# A nanobody against a bacterial Smr/MutS family protein

A histidine, the only one in the site, sat on a loop just ahead of a helix rich in charged residues. That loop, the helix and the extended start of the chain formed the binding surface on the target, a bacterial Smr/MutS family protein. All structures and outcomes here were computed rather than measured, with each mutation's effect inferred from how a predicted interface was rated.

Target sequence: MVPEPIELEINGTLDLHMFHPKEVKSVVLEYIEAALEKDVFDLRIVHGKGVGNLRRTVHSVLKSHPAVVSFKLGGAGGGSWGATLVRISPPDSSRSD

Starting nanobody: QVQLQESGGGLVQAGGSLRLSCAVSGIPSGTYYAYWYRQAPGKQRELVAIIDTDDDTEYADSAKGRFTISRDNTKNTVYLQMDNLKPEDTAVYYCNAYVKLIIYWGQGTQVTVSS

The two are predicted to dock like this:
């Protein structure tokens, strides 16, 4: 009867379609933290193709995030501009070395 | 471990009011986003209201001015106050919570508004 909880796997792909825009910033931040803990450094954030307030929100978060090395819209293929590819690494202010 | 339990639904005349409750256990109050969704027969589930971890709220256009989402931290309970109800508000209302990359669901409670 009650649907089972949906737990996001930390496999490198974050699909934002199930989240409301109000929570997207928190979801992206929390996913990056979990990915760093699991040494997953290459991410694919699925936000959809449209003119997309969702894409804008995602890119705004990524631009200011200390762990984000670079990001770009995905390449050609079925959802490429509907996703952003992200490279992360532990921030320099953490216990690097 | 986390449970969401909706209550407060029922049959009400148009123009009336109902207050839905979502009792939350297994996560501390103020640490989760909470939502009310509704789904009428033959229609897609639609968002009604959100309350974030700072108690900031947002509403769907159909709910603005009539519905109020709130949270009681001492009871760890999320409410939806529904005023000036209309027949088109008839639906199953669902409580959802988001915390730390997990989405939890309730079973839903039926609201029926008669003309």
């Amino acid at each position: 009867m009650v649907p089972e909880p949906i737990e996001l796997e930390i496999n490198g792909t974050l699909d934002l379609h199930m989240f409301h825009p109000k929570e997207v910033k928190s979801v992206v931040l929390e996913y990056i933290e979990a990915a760093l803990e699991k040494d997953v450094f290459d991410l694919r954030i699925v936000h959809g193709k449209g003119v997309g307030n969702l894409r804008r929100t995602v890119h705004s978060v990524l631009k200011s995030h200390p762990a984000v090395v670079s990001f770009k819209l995905g390449g050609a293929g079925g959802g490429s501009w509907g996703a952003t590819l992200v490279r992360i690494s532990p921030p320099d202010s953490s216990r690097s070395d | 471990q986390v449970q969401l339990q909706e209550s407060g639904g029922g049959l009400v005349q148009a123009g009336g009011s109902l207050r839905l409750s979502c009792a939350v256990s297994g996560i501390p109050s103020g640490t989760y986003y909470a939502y009310w969704y509704r789904q009428a027969p033959g229609k897609q589930r639609e968002l009604v209201a959100i309350i974030d971890t700072d108690d900031d709220t947002e509403y769907a256009d159909s709910a603005k001015g009539r519905f109020t989402i709130s949270r009681d931290n001492t009871k760890n309970t999320v409410y939806l106050q529904m005023d000036n109800l209309k027949p088109e508000d008839t639906a199953v209302y669902y409580c959802n919570a988001y915390v730390k990359l997990i989405i939890y669901w309730g079973q839903g409670t039926q609201v029926t508004v008669s003309s």

Residues are numbered sequentially along each chain, without an antibody scheme. In the starting model, the nanobody's CDR1 and CDR2 faced the target's histidine, H20, and its helix residues K22, E23 and S26. CDR3 reached further along the helix and formed backbone hydrogen bonds with the target's I6 and L8. Each mutant was made from, and compared with, the best design so far, called the working design. Mutations always refer to the nanobody.

1. The mutant with L101R was a weaker predicted binder than the starting design. In CDR3, L101 had rested against the target's L8, E30 and Y31 while its backbone hydrogen-bonded to L8. Arginine could not be placed reliably. Despite the acidic E30 nearby, this spot probably suited a compact hydrocarbon better than a long, charged side chain.

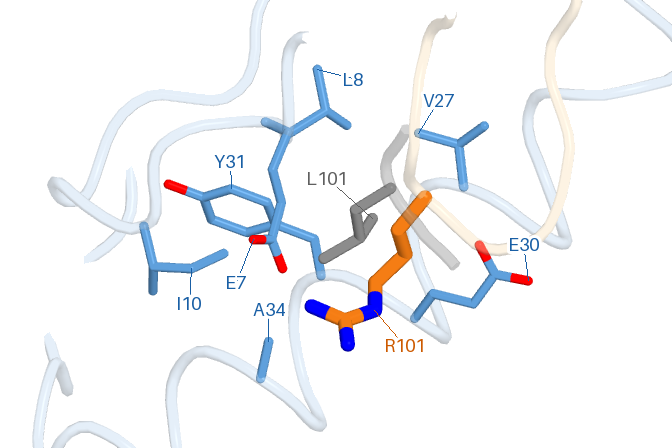
L101R near the target's L8, E30 and Y31, with the old side chain gray, the new one orange and target residues blue. Here and below, any dashes link polar atoms that lie close in one sampled model; some don't hold up in repeat predictions, and the text doesn't count them.

2. Together, D52N and Y98W pushed predicted binding downward. D52 in CDR2 had formed a salt bridge with the target's K22, while Y98 in CDR3 had lain against F19, V27 and E30 and hydrogen-bonded to E30. The mutant's pose was uncertain. Losing the charge, trading the hydroxyl for a larger ring, or both could have been responsible.

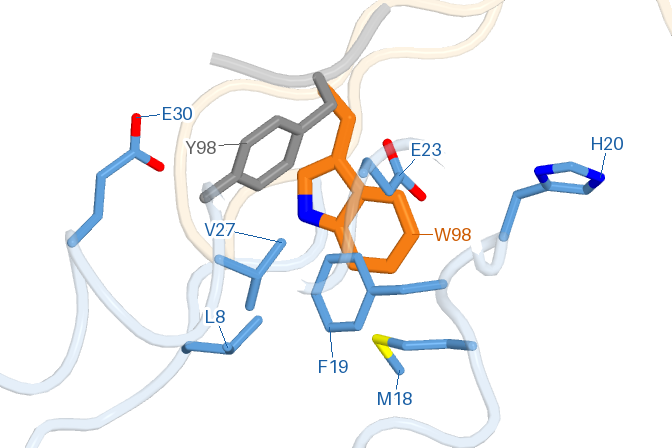
Y98W overlaid on the earlier pose, near the target's F19, V27 and E30.

3. For Y33F with E58D, predicted affinity improved over the working design. In CDR1, F33 gave up the tyrosine's hydrogen bond to the target's S26, but kept its contact with E23 and S26 and added K22. In CDR2, the shorter D58 settled against H20 and K22, which the glutamate had only grazed. Either closer fit might explain the gain, and both mutations were carried forward.

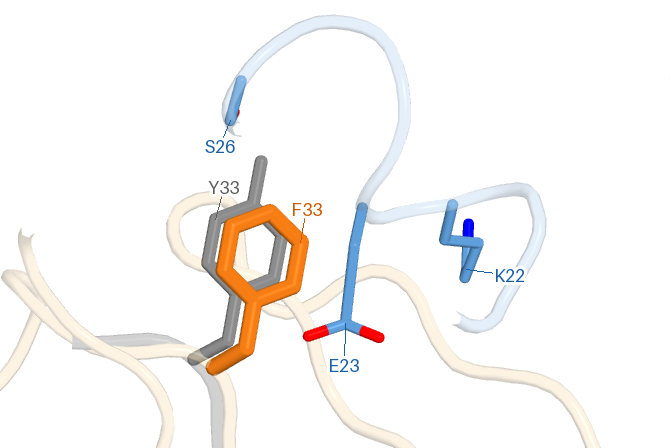
Y33F beside the target's K22, E23 and S26.

4. When T57E and L101E were made together, predicted binding went down sharply. T57 in CDR2 had only brushed the target's K22, whereas L101 had been well seated. No reliable pose emerged. A glutamate at 101 would bring negative charge toward the target's E30, a plausible cost, although T57E was not tested separately.

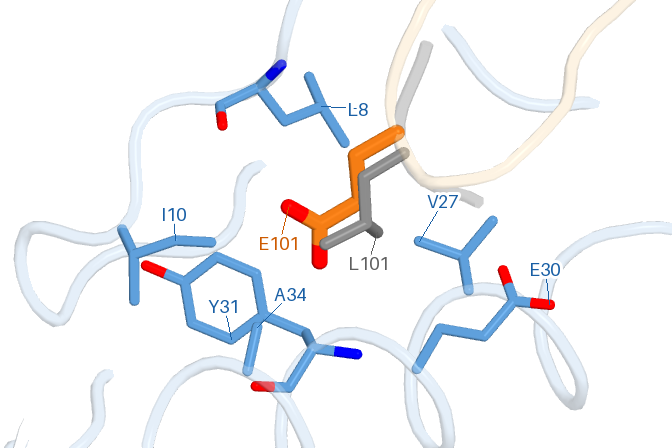
L101E overlaid on the earlier pose, near the target's L8, E30 and Y31.

5. With Y98G, modelled binding deteriorated greatly versus the working design. Glycine removed both the ring that had covered the target's F19 and V27 and the hydroxyl that had bonded to E30, and the model no longer settled on a pose. As a lone mutation, it suggested that this side chain was an anchor.

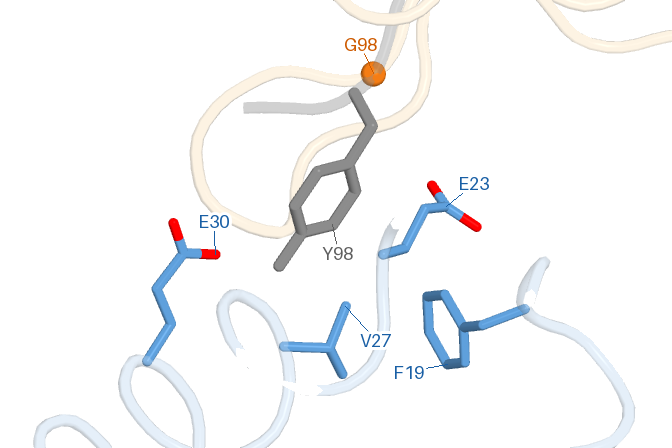
Y98G near the target's F19, V27 and E30.

6. The mutant with D56S and I102N was a much weaker predicted binder. D56 in CDR2 had been at the fringe of the target's K22, and I102 in CDR3 had leaned on E7. The complex could not be modelled with confidence. One mutation removed a charge near a lysine and the other made a nonpolar contact polar, so the cause stayed ambiguous.

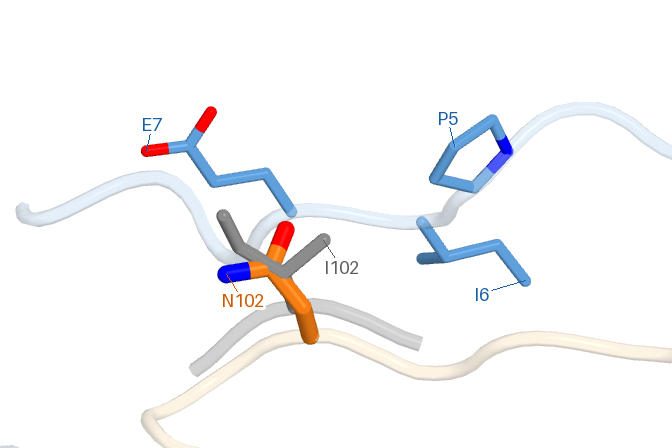
I102N beside the target's P5, I6 and E7.

7. Combined, D52Q and L101F pushed predicted binding far downward. Glutamine could not reproduce the nanobody's salt bridge to the target's K22, and a rigid phenyl ring may have fitted poorly where leucine had met L8, E30 and Y31. With no dependable pose, both explanations remained guesses.

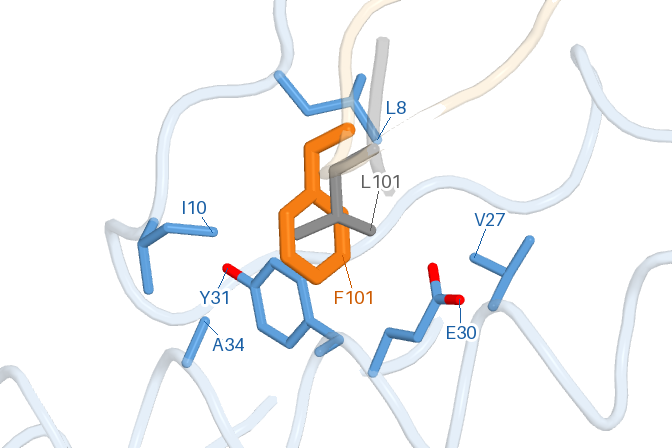
L101F near the target's L8, E30 and Y31.

8. For L101G, predicted affinity showed a large decline, and the pose became uncertain. Glycine can still make a backbone hydrogen bond, but it offers no side chain to the target's L8, E30 and Y31, and it loosens the loop. Backbone pairing alone was apparently not enough here.

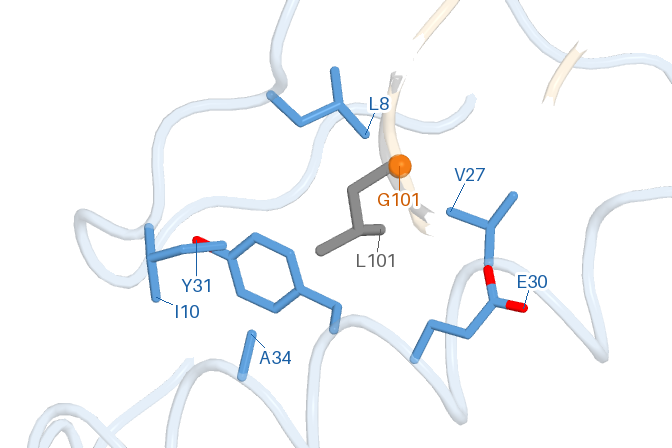
L101G overlaid on the earlier pose, near the target's L8, E30 and Y31.

9. When I102V was made, predicted binding stayed about where it was. Valine lay against the target's E7 just as isoleucine had. Both are nonpolar, beta-branched residues suited to an extended backbone, so the extra carbon seemed to matter little. The working design kept I102.

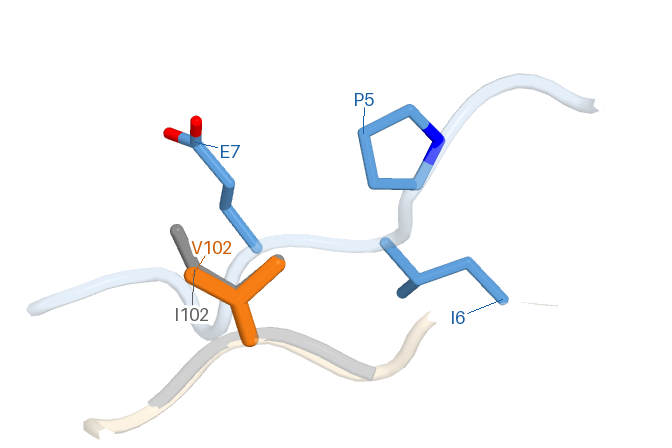
I102V beside the target's P5, I6 and E7.

10. With I50M and I103L, modelled binding deteriorated badly. I50 in CDR2 had sat against the target's H20 and K22, and the backbone of I103 in CDR3 had hydrogen-bonded to I6. No trustworthy pose remained. Both replacements were still hydrophobic but lacked beta branching, hinting that shape mattered at one position or both.

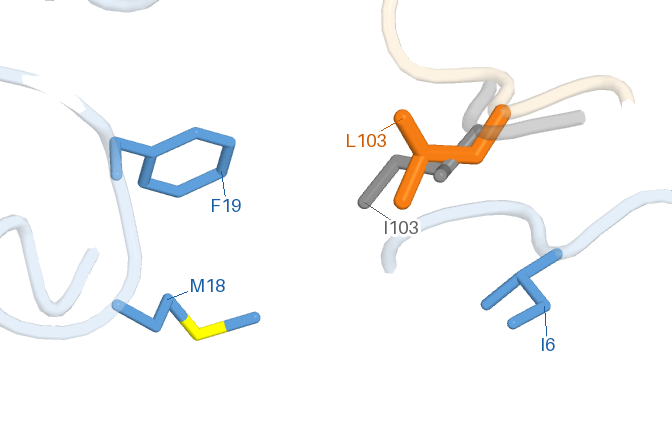
I103L near the target's I6, M18 and F19.

11. The mutant with I102S was a weaker predicted binder. Serine only skimmed the target's I6 and E7, where isoleucine had made firm contact with E7. Since valine had been tolerated, the small polar side chain probably offered too little surface or too little support for the extended backbone.

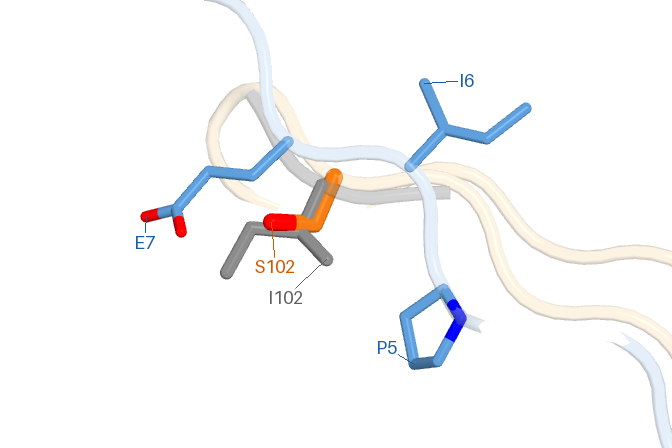
I102S beside the target's P5, I6 and E7.

12. As a pair, D58P and Y104F pushed predicted binding steeply downward. The nanobody's D58 had contacted the target's H20 and K22, and Y104 in CDR3 had rested on P5. The mutant's placement was unreliable. Proline removes a charge and constrains the backbone, which looked more disruptive than losing a hydroxyl, but the two effects were not separated.

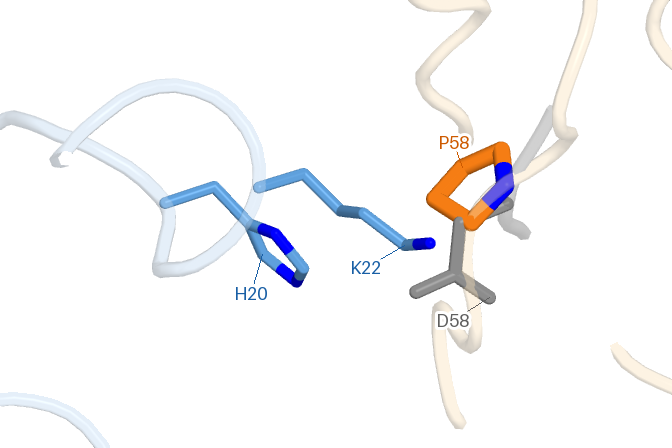
D58P beside the target's H20 and K22.

13. For P28S with I102K, predicted affinity declined. Position 28 in CDR1 had no consistent target contact before or after. K102 still lay against the target's E7, but formed no salt bridge despite the opposite charges. The contacts did not explain the drop, which might have come from lost branching at 102 or a looser CDR1.

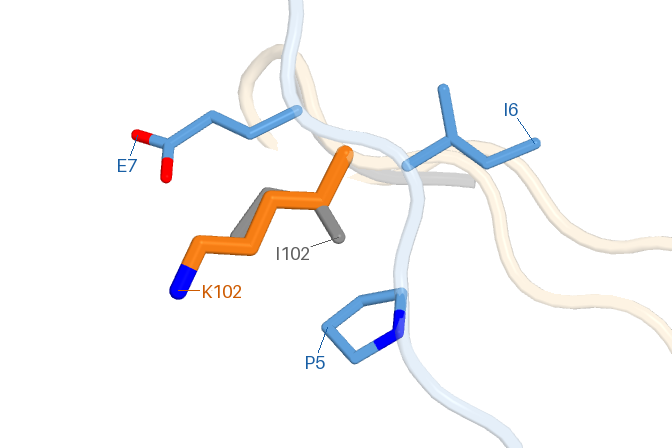
I102K beside the target's P5, I6 and E7.

14. When F33M and L101D were made, predicted binding went down a long way, leaving no convincing pose. Methionine replaced the ring that had spanned the target's K22, E23 and S26. Aspartate put a short, acidic side chain in leucine's place near L8 and E30. That fitted the earlier losses at 101, though F33M may have contributed.

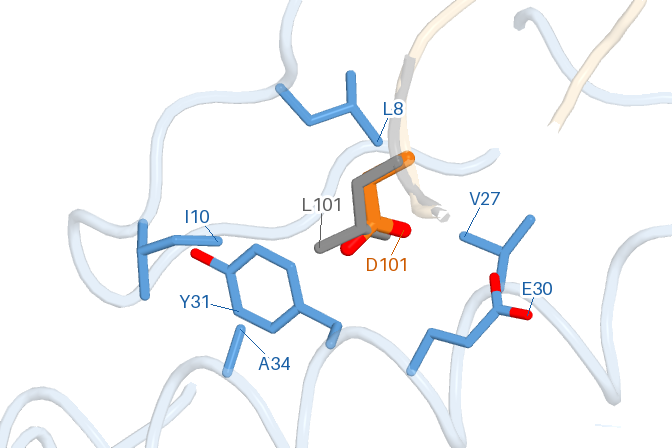
L101D overlaid on the earlier pose, near the target's L8, E30 and Y31.

15. With Y35T, modelled binding improved greatly over the working design. Y35 in CDR1 had pressed on the target's E23 and hydrogen-bonded to it, while threonine hardly reached it. Elsewhere, the nanobody's I50 gained contact with E23, and D58 gained a hydrogen bond to H20. The bulky tyrosine may have been keeping its neighbours from seating well. T35 was carried forward.

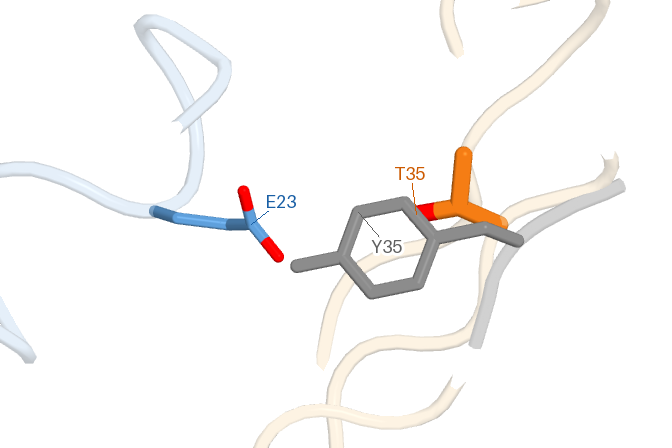
Y35T beside the target's E23.

16. The mutant with S29A and T35K was a stronger predicted binder. Position 29 in CDR1 made no lasting target contact with either residue. K35 formed a salt bridge with the target's E23 and a hydrogen bond to the M18 backbone. The nanobody's framework joined in, with Y37 bonding to that backbone and W105 touching M18, while D52 regained close packing with K22. A slender, positive side chain seemed to suit this acidic spot, although S29A's share was unknown. Both mutations entered the working design.

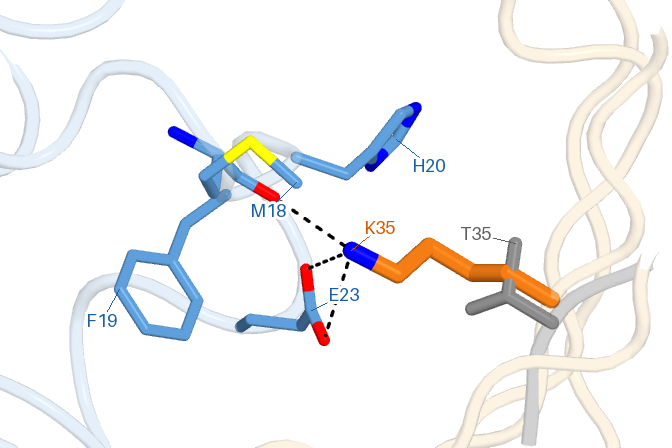
T35K near the target's M18, F19, H20 and E23.

17. Together, D52Q and Y104I pushed predicted binding downward. Q52 still touched the target's K22 but lost the salt bridge, and the nanobody's D56 paired with that lysine instead. I104 scarcely reached P5, where the tyrosine had rested. Contacts between F33 and K22 and between I102 and E7 also disappeared. The substitute salt bridge apparently did not offset these losses.

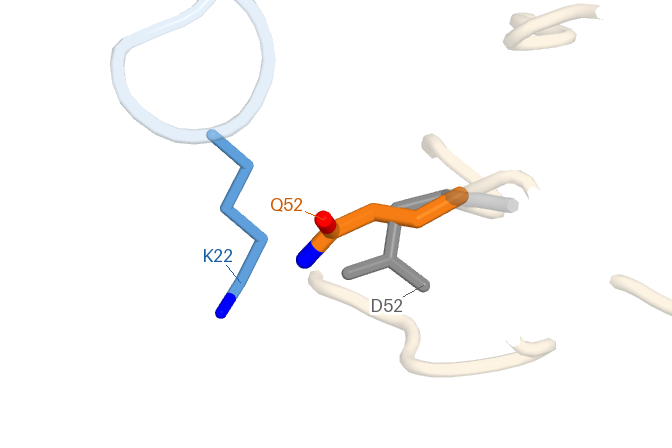
D52Q beside the target's K22.

18. For I50V with Y98E, predicted affinity fell far below the working design, and the pose was unresolved. Valine shortened a side chain that had contacted the target's H20, K22 and E23. Glutamate replaced the ring on F19 and V27 with a negative charge between E23 and E30. Repulsion was plausible, but I50V could also have played a part.

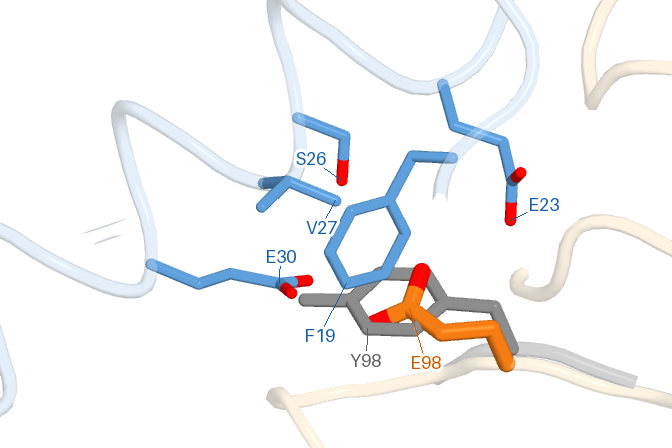
Y98E near the target's F19, E23, V27 and E30.

19. When Y98D was made, predicted binding went down sharply. Aspartate lost the tyrosine's contacts with the target's F19, V27 and E30, and sat close to the like-charged E23. The nanobody's K35, Y37 and W105 also lost their hold on M18. Missing ring contacts and charge repulsion together seemed to unsettle the neighbouring interface.

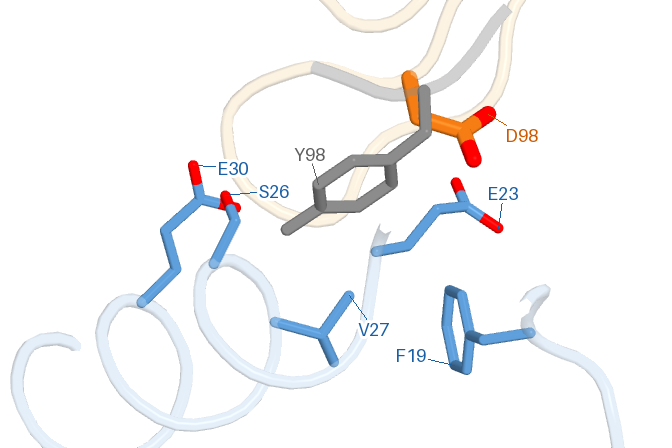
Y98D near the target's F19, E23, V27 and E30.

The best design overall was mutant 16, which differed from the start by S29A, Y33F, Y35K and E58D. Its predicted binding was far better than the starting nanobody's, and its interface was modelled with confidence.

Final nanobody: QVQLQESGGGLVQAGGSLRLSCAVSGIPAGTYFAKWYRQAPGKQRELVAIIDTDDDTDYADSAKGRFTISRDNTKNTVYLQMDNLKPEDTAVYYCNAYVKLIIYWGQGTQVTVSS

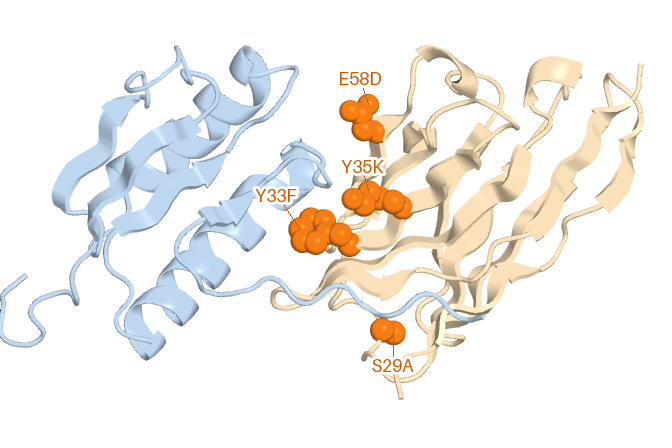
The final complex, with the target pale blue, the nanobody pale orange and side chains that differ from the start shown as orange spheres.

In CDR3, the predictions favored tyrosine at 98, covering the target's F19 and V27 and bonding to E30, and leucine at 101, against L8 and Y31. They favored keeping the backbone pairing of L101 and I103 with the target's L8 and I6, with isoleucine or valine at 102 in between. Y104 on the target's P5 stayed too, though it was never changed alone.

Around the target's H20, K22 and E23, they favored F33 and I50 for packing, aspartates at 52 and 58 facing the lysine and histidine, and lysine at 35 reaching E23 and the M18 backbone. Those preferences came from paired mutations and were less certain. The clearest things to avoid in the predictions were the bulky tyrosine at 35, glycine or an acid at 98, glycine or a charge at 101, and a small polar residue at 102.